# Nanobody replacements against a bacterial PH domain protein

The target is a PH domain-containing protein from Hyphomicrobiales, possibly just one domain of it. The binding site spans several strands and their neighboring loops. All structures and binding effects here are computed, not observed.

Target: MDSISRYHLSAHEAGLWNVIDTTTGGPAEVEVDGKFMLLYKLPREEAEGWSRTLNAGLGAHRPSRAKP

Starting nanobody: QVQLVESGGGLVQAGGSLRLSCAVSGRTDSIGALGWFRQAPGKEREFVAGIWVDGGSTYVADSAKGRFTISRDNAKNSVYLQMDSLKPEDTALYYCAAYDLNLRVSRNGGLGWAYWGQGTQVTVSS

Modelled complex:
Amino acid sequence: MDSISRYHLSAHEAGLWNVIDTTTGGPAEVEVDGKFMLLYKLPREEAEGWSRTLNAGLGAHRPSRAKP
Amino acid sequence: QVQLVESGGGLVQAGGSLRLSCAVSGRTDSIGALGWFRQAPGKEREFVAGIWVDGGSTYVADSAKGRFTISRDNAKNSVYLQMDSLKPEDTALYYCAAYDLNLRVSRNGGLGWAYWGQGTQVTVSS
Repeated sequence: MDSISRYHLSAHEAGLWNVIDTTTGGPAEVEVDGKFMLLYKLPREEAEGWSRTLNAGLGAHRPSRAKP
Repeated sequence: QVQLVESGGGLVQAGGSLRLSCAVSGRTDSIGALGWFRQAPGKEREFVAGIWVDGGSTYVADSAKGRFTISRDNAKNSVYLQMDSLKPEDTALYYCAAYDLNLRVSRNGGLGWAYWGQGTQVTVSS
């Protein structure tokens, strides 16, 4: 596993971070307790935790595509 | 609704540079990111670079890292892609796109990149 992780961290501002889904170029989308949320403008520790979880294949996630 | 119009494409020799522009208009209240994508013949569309509307931090795909730079001019409502050290592999139709933070939720987990321009062709010759 070189540097080909699907989910990357991206700084947003002022200590907030996003988790990028590299297959879509946008914030990762996850489902928690039946609710979809974007991994957008999170505290750094939380974003890092999500990145590890998603790259390990453990989070619920729907694939996204770049085209409409 | 958001309208995006790309310009600046053309024919350039390998090693050269080109700057793409994207004029952004309409209702941008829910737009969280602006980005550039490209599609070469016979290939799937791929992400190239993005910029977060809040804060203005940028991110680029590995294939473009170190060569392409995305930037934004808020006064002109424009987004740019500066492409340096161009290679024949960069030949593609380049699209500007906008990520709608609210539409992603309403689309039942679908694509948040809801708005797209018509594209501008970049051709890199050897």

Numbering runs sequentially along each chain, without an antibody scheme. Replacements are always in the binder. Each mutant is made from, and compared with, the current lead, initially the starting nanobody.

## R104F

R104, in CDR3, grazes target E29, F36, M37 and L38. Does R104F help, hurt or do neither? The prediction is neutral, so the lead stays. Phenylalanine packs against these residues, but the closer contact brings no clear benefit.

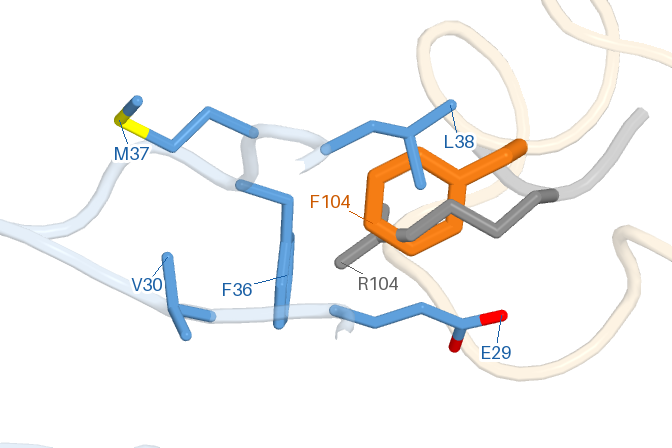
R104F beside target E29, F36, M37 and L38, with the old side chain gray, the new orange and target residues blue. These views use one predicted model apiece and draw its polar contacts as dashes; only those that persist from model to model count as bonds in the text.

## L101D/R104K/G112S

In CDR3, L101 packs against target Y40, R104 skims the patch around target F36, and G112 has no steady partner. Does L101D/R104K/G112S loosen the hold? Yes, the predicted hold is far weaker. No reliable pose emerges. Placing a charge against Y40 may be costly, though no replacement is isolated.

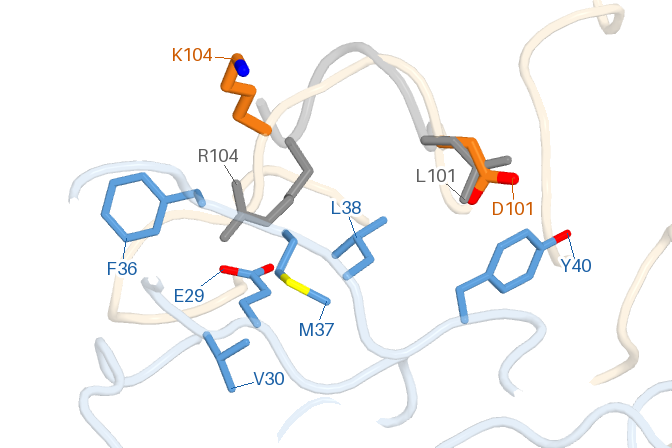
L101D and R104K overlaid on the lead's pose, near target F36, L38 and Y40.

## W52Y

W52, in CDR2, hydrogen-bonds to target S10 and packs against H12, N18, I20, P27 and Y40. Does W52Y help or harm binding? It does great harm in the prediction. The binder finds no convincing placement, perhaps because a smaller ring with a hydroxyl fits this broad surface poorly.

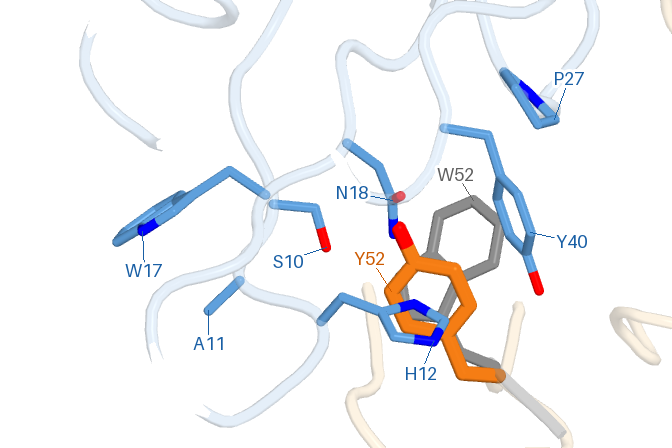
W52Y overlaid on the lead's pose, near target S10, H12, N18, P27 and Y40.

## L101Q

L101 rests against target Y40. How does L101Q change affinity? Predicted affinity drops sharply. The pose becomes uncertain, suggesting that a polar amide cannot replace leucine's greasy contact with the ring.

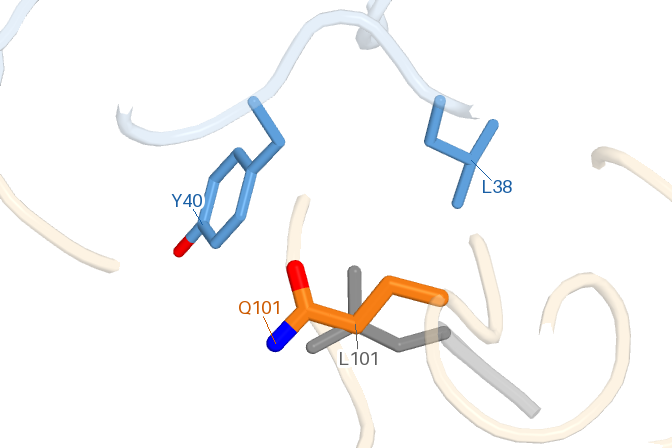
L101Q beside target L38 and Y40.

## G55E/G109M/L111V

G55, in CDR2, brushes target H12 and E13, while CDR3's G109 and L111 have no steady partners. Which way, if any, does G55E/G109M/L111V move binding? Predicted binding moves steeply downward. There is no dependable pose. Glutamate might repel target E13, or losing glycines might strain the loops.

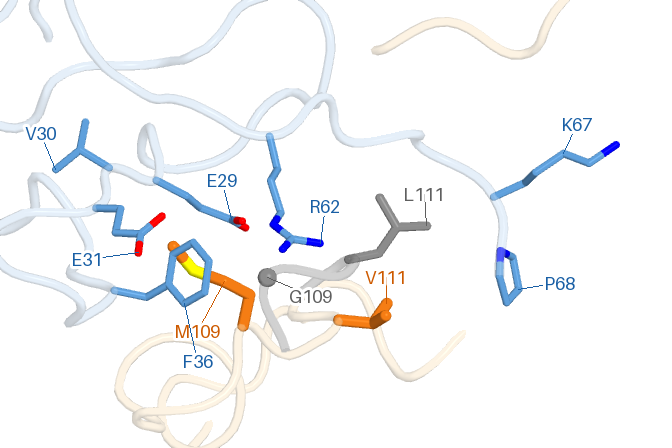
G109M and L111V overlaid on the lead's pose, near target E29, V30, E31 and F36.

## W52F/L101P/N108G

W52 covers the surface from target H12 to Y40, L101 also meets Y40, and CDR3's N108 has no steady contact. How would you rate W52F/L101P/N108G? It is predicted to hurt. Proline still touches target Y40, but phenylalanine loses S10 and P27. The smaller ring may contribute, though the effects cannot be separated.

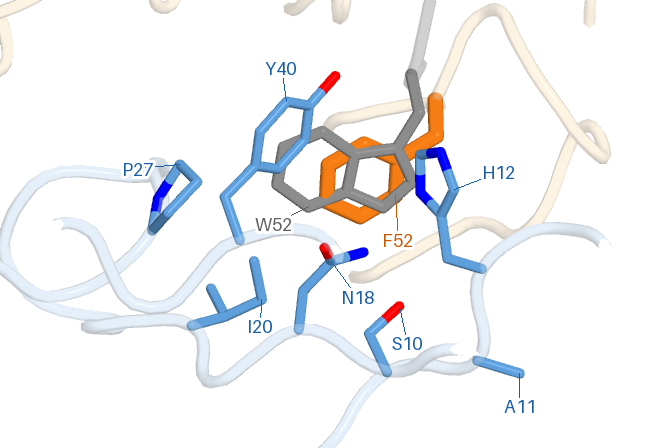
W52F among target S10, H12, N18, I20, P27 and Y40.

## G55S

G55 only grazes target H12 and E13. Does G55S reduce the binder's grip? No, the modelled grip is firmer, and this mutant becomes the current lead. Serine packs against target H12 and hydrogen-bonds to its backbone, while binder D54 gains a hydrogen bond to H12. These additions apparently outweigh W52's lost contacts with target S10 and I20.

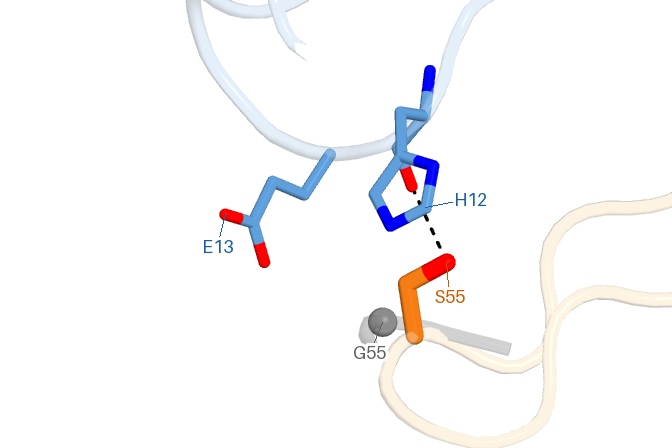
G55S beside target H12 and E13.

## Y99F/G112P/W113V

In CDR3, Y99 packs against target P27, G112 brushes target S64, and W113 lies on target G25 and hydrogen-bonds to the T24 backbone. Is Y99F/G112P/W113V helpful or harmful? It is computed to be harmful. The pose shifts: phenylalanine meets target T24 and G26, while proline and valine scarcely reach T24. Losing tryptophan's anchorage is one possible cause.

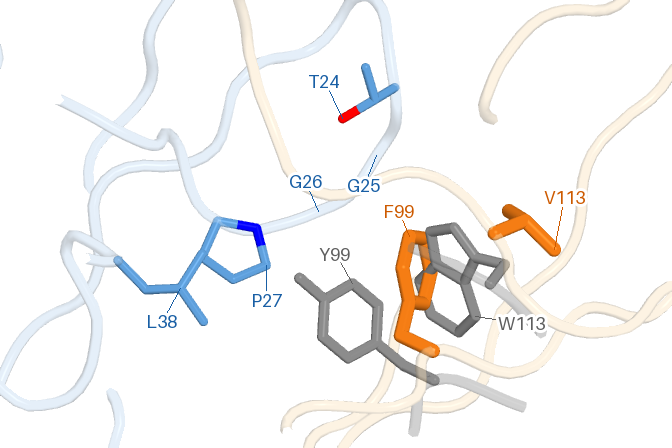
Y99F and W113V near target T24, G25, G26 and P27.

## R104F/N108G/G109P

R104 now hydrogen-bonds to the target F36 backbone and packs against M37 and L38. N108 grazes target K67, and G109 has no steady partner. What does R104F/N108G/G109P do to affinity? It raises predicted affinity, giving a new lead. In a shifted pose, phenylalanine covers target E29, V30, F36, M37 and L38, proline packs against F36, and glycine brushes it. R104F alone was neutral earlier, so a reshaped loop may matter.

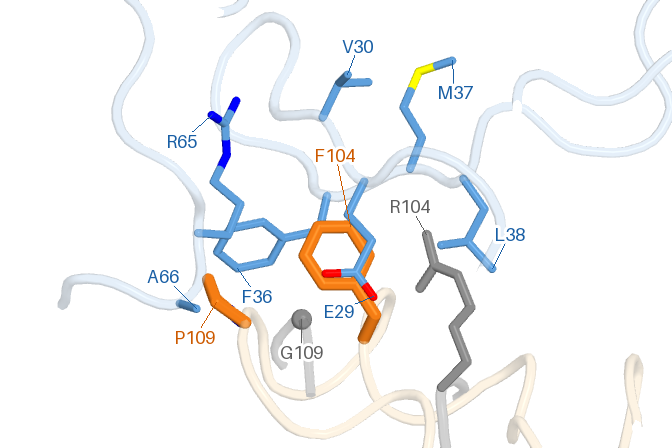
R104F and G109P beside target E29, V30, F36, M37 and L38.

## D54S/S55Y/F104D

CDR2's D54 forms a salt bridge with target K41, both D54 and S55 hydrogen-bond to target H12, and F104 covers the F36 patch. Where does D54S/S55Y/F104D send binding? It falls a long way in the prediction, with no trustworthy pose. The missing salt bridge, crowding at H12 or an acid near target E29 could each contribute.

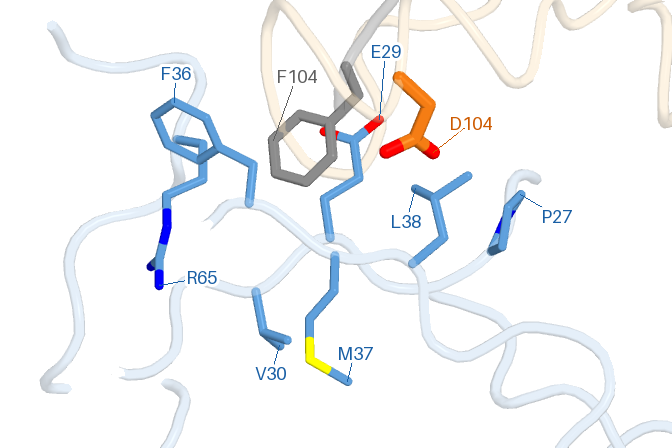
F104D overlaid on the lead's pose, near target E29, V30, F36, M37 and L38.

## Y99W

Y99 now packs against target G26, P27 and L38 and hydrogen-bonds to E29. Is Y99W a help, a hindrance or neutral? It is a predicted hindrance. Tryptophan keeps the packing but loses that hydrogen bond, suggesting that tyrosine's hydroxyl and smaller size suit this spot.

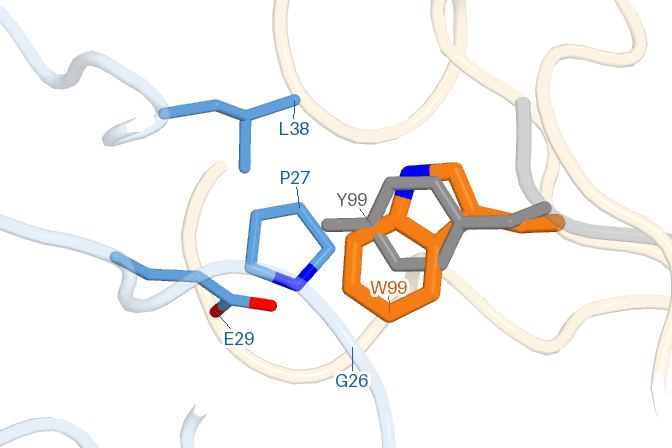
Y99W among target G26, P27, E29 and L38.

## A33L

A33, in CDR1, has no steady target contact. Does A33L weaken the hold? No, the predicted hold tightens, and this mutant takes the lead. Leucine only brushes target G25, G26 and P27, but binder F47 gains packing against target T24, and binder S55 and Y59 gain hydrogen bonds to target H12 and H8, respectively. Although some other contacts disappear, the added bulk may settle its neighbors.

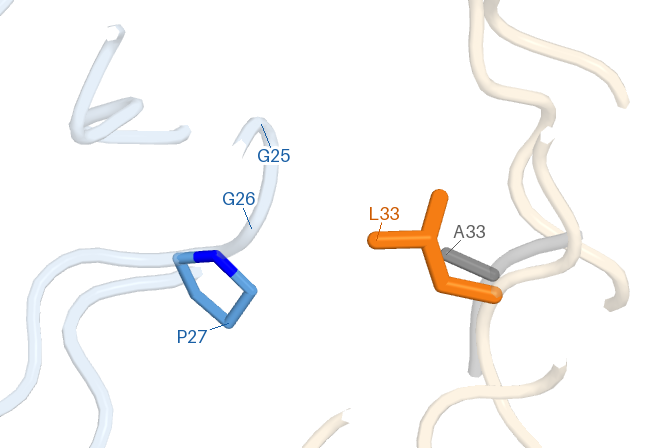
A33L beside target G25, G26 and P27.

## L101V

L101 packs against target Y40. Does L101V help or harm? Neither, really, in the prediction, so the lead stays. Valine meets target L38 and Y40, and a smaller hydrophobic group seems sufficient.

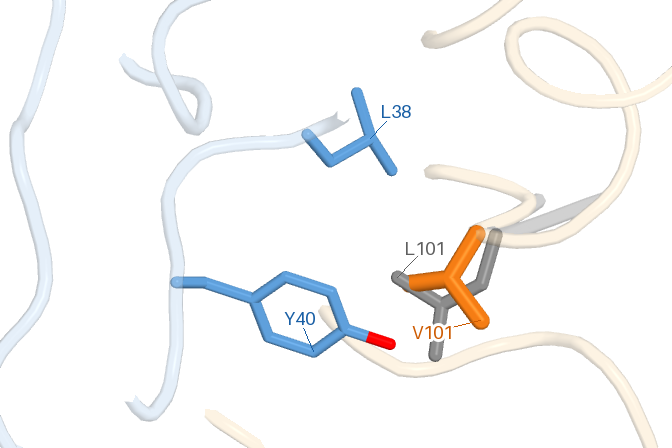
L101V beside target L38 and Y40.

## S55L

S55 packs against target H12 and hydrogen-bonds to its backbone and side chain. How does S55L affect affinity? It lowers predicted affinity. Leucine packs against target E13 instead, and binder S57 loses its hydrogen bond to the target A11 backbone. This polar edge seems to favor a small hydrogen-bonding group.

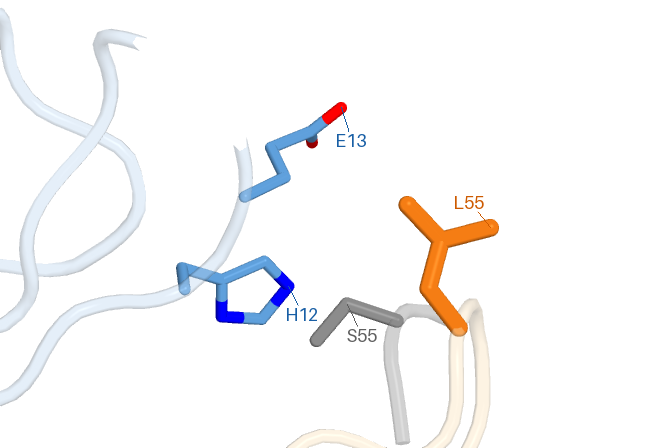
S55L beside target H12 and E13.

## F104L

F104 covers target E29, V30, F36, M37 and L38. In which direction does F104L move binding? Predicted binding stays about level, and the lead is kept. The pose shifts, leucine merely grazes target F36, and binder V105 and P109 lose packing. The contacts do not explain this tolerance.

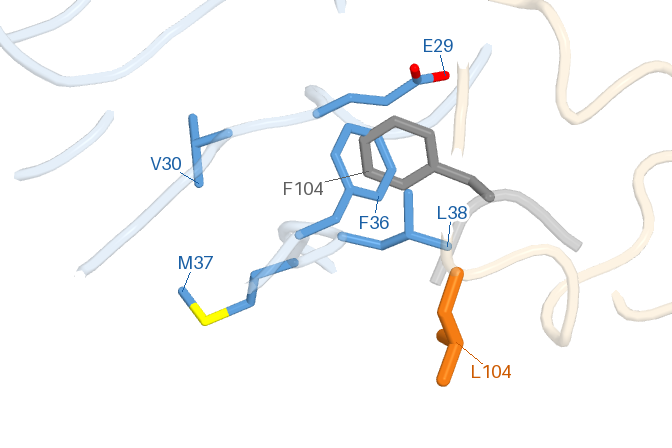
F104L near target E29, V30, F36, M37 and L38.

## L101H

L101 leans on target Y40. How does L101H rate? It is expected to hurt binding. Histidine packs against target L38 and Y40 and even hydrogen-bonds to Y40, but that probably fails to repay the cost of shielding a polar ring from water.

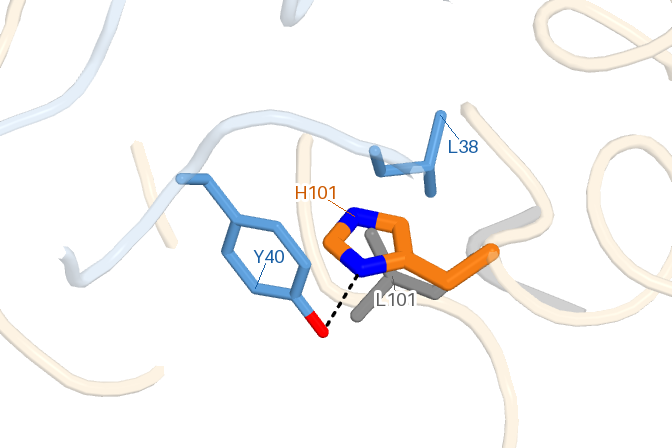
L101H beside target L38 and Y40.

## L101I

L101's partner is again target Y40. Does L101I lessen the hold? No, the computed hold is essentially unaffected, and the lead stands. Isoleucine packs against target L38 and Y40, while binder V105 loses L38. As with valine, hydrophobic character seems to matter more than exact shape.

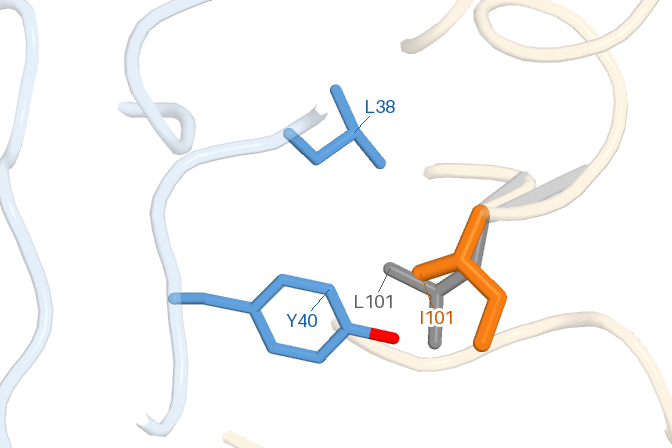
L101I beside target L38 and Y40.

## L33G

L33 lightly touches target G25, G26 and P27. Does L33G benefit or harm binding? The predicted harm is large. Glycine has no steady contact, and binder S55 loses its hydrogen bond to the target H12 side chain. These modest changes hardly explain the drop, so glycine may leave a cavity or loosen the loop.

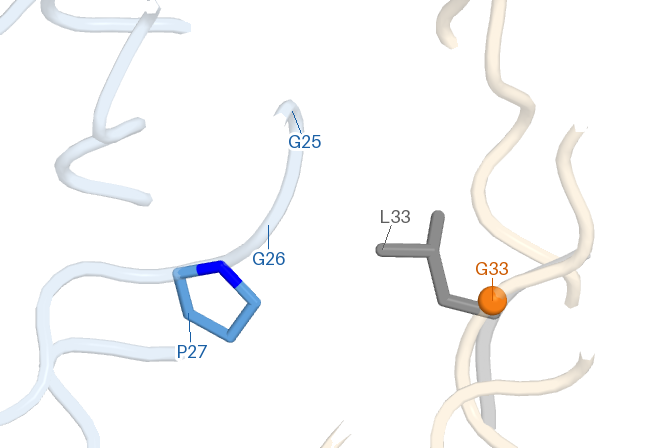
L33G near target G25, G26 and P27.

## The resulting design

The best design carries A33L/G55S/R104F/N108G/G109P. Its predicted binding is far better than the starting nanobody's, and its interface is modelled with confidence.

Final sequence: QVQLVESGGGLVQAGGSLRLSCAVSGRTDSIGLLGWFRQAPGKEREFVAGIWVDSGSTYVADSAKGRFTISRDNAKNSVYLQMDSLKPEDTALYYCAAYDLNLFVSRGPGLGWAYWGQGTQVTVSS

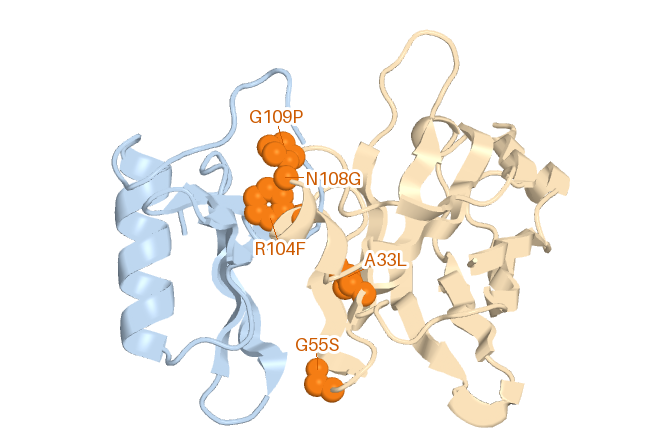
The final complex, with the target pale blue, the binder pale orange and side chains that differ from the start as orange spheres.

## What this target wants

Around target H12, the predictions favor tryptophan at binder position 52 and a small polar serine at 55, supported by S57 and by D54's salt bridge to target K41. Beside the target's T24–P27 loop, they favor leucine at 33 and tyrosine at 99, whose hydroxyl reaches target E29. Binder F47, Y59 and W113 also contact the target, but none is tested alone.

Against target Y40, position 101 does best with an aliphatic side chain: leucine, valine or isoleucine. Near target F36, F104/G108/P109 is favored as a group, although leucine serves about equally well at 104.

The predictions discourage glycine at 33, tyrosine at 52, leucine at 55, tryptophan at 99 and polar side chains at 101.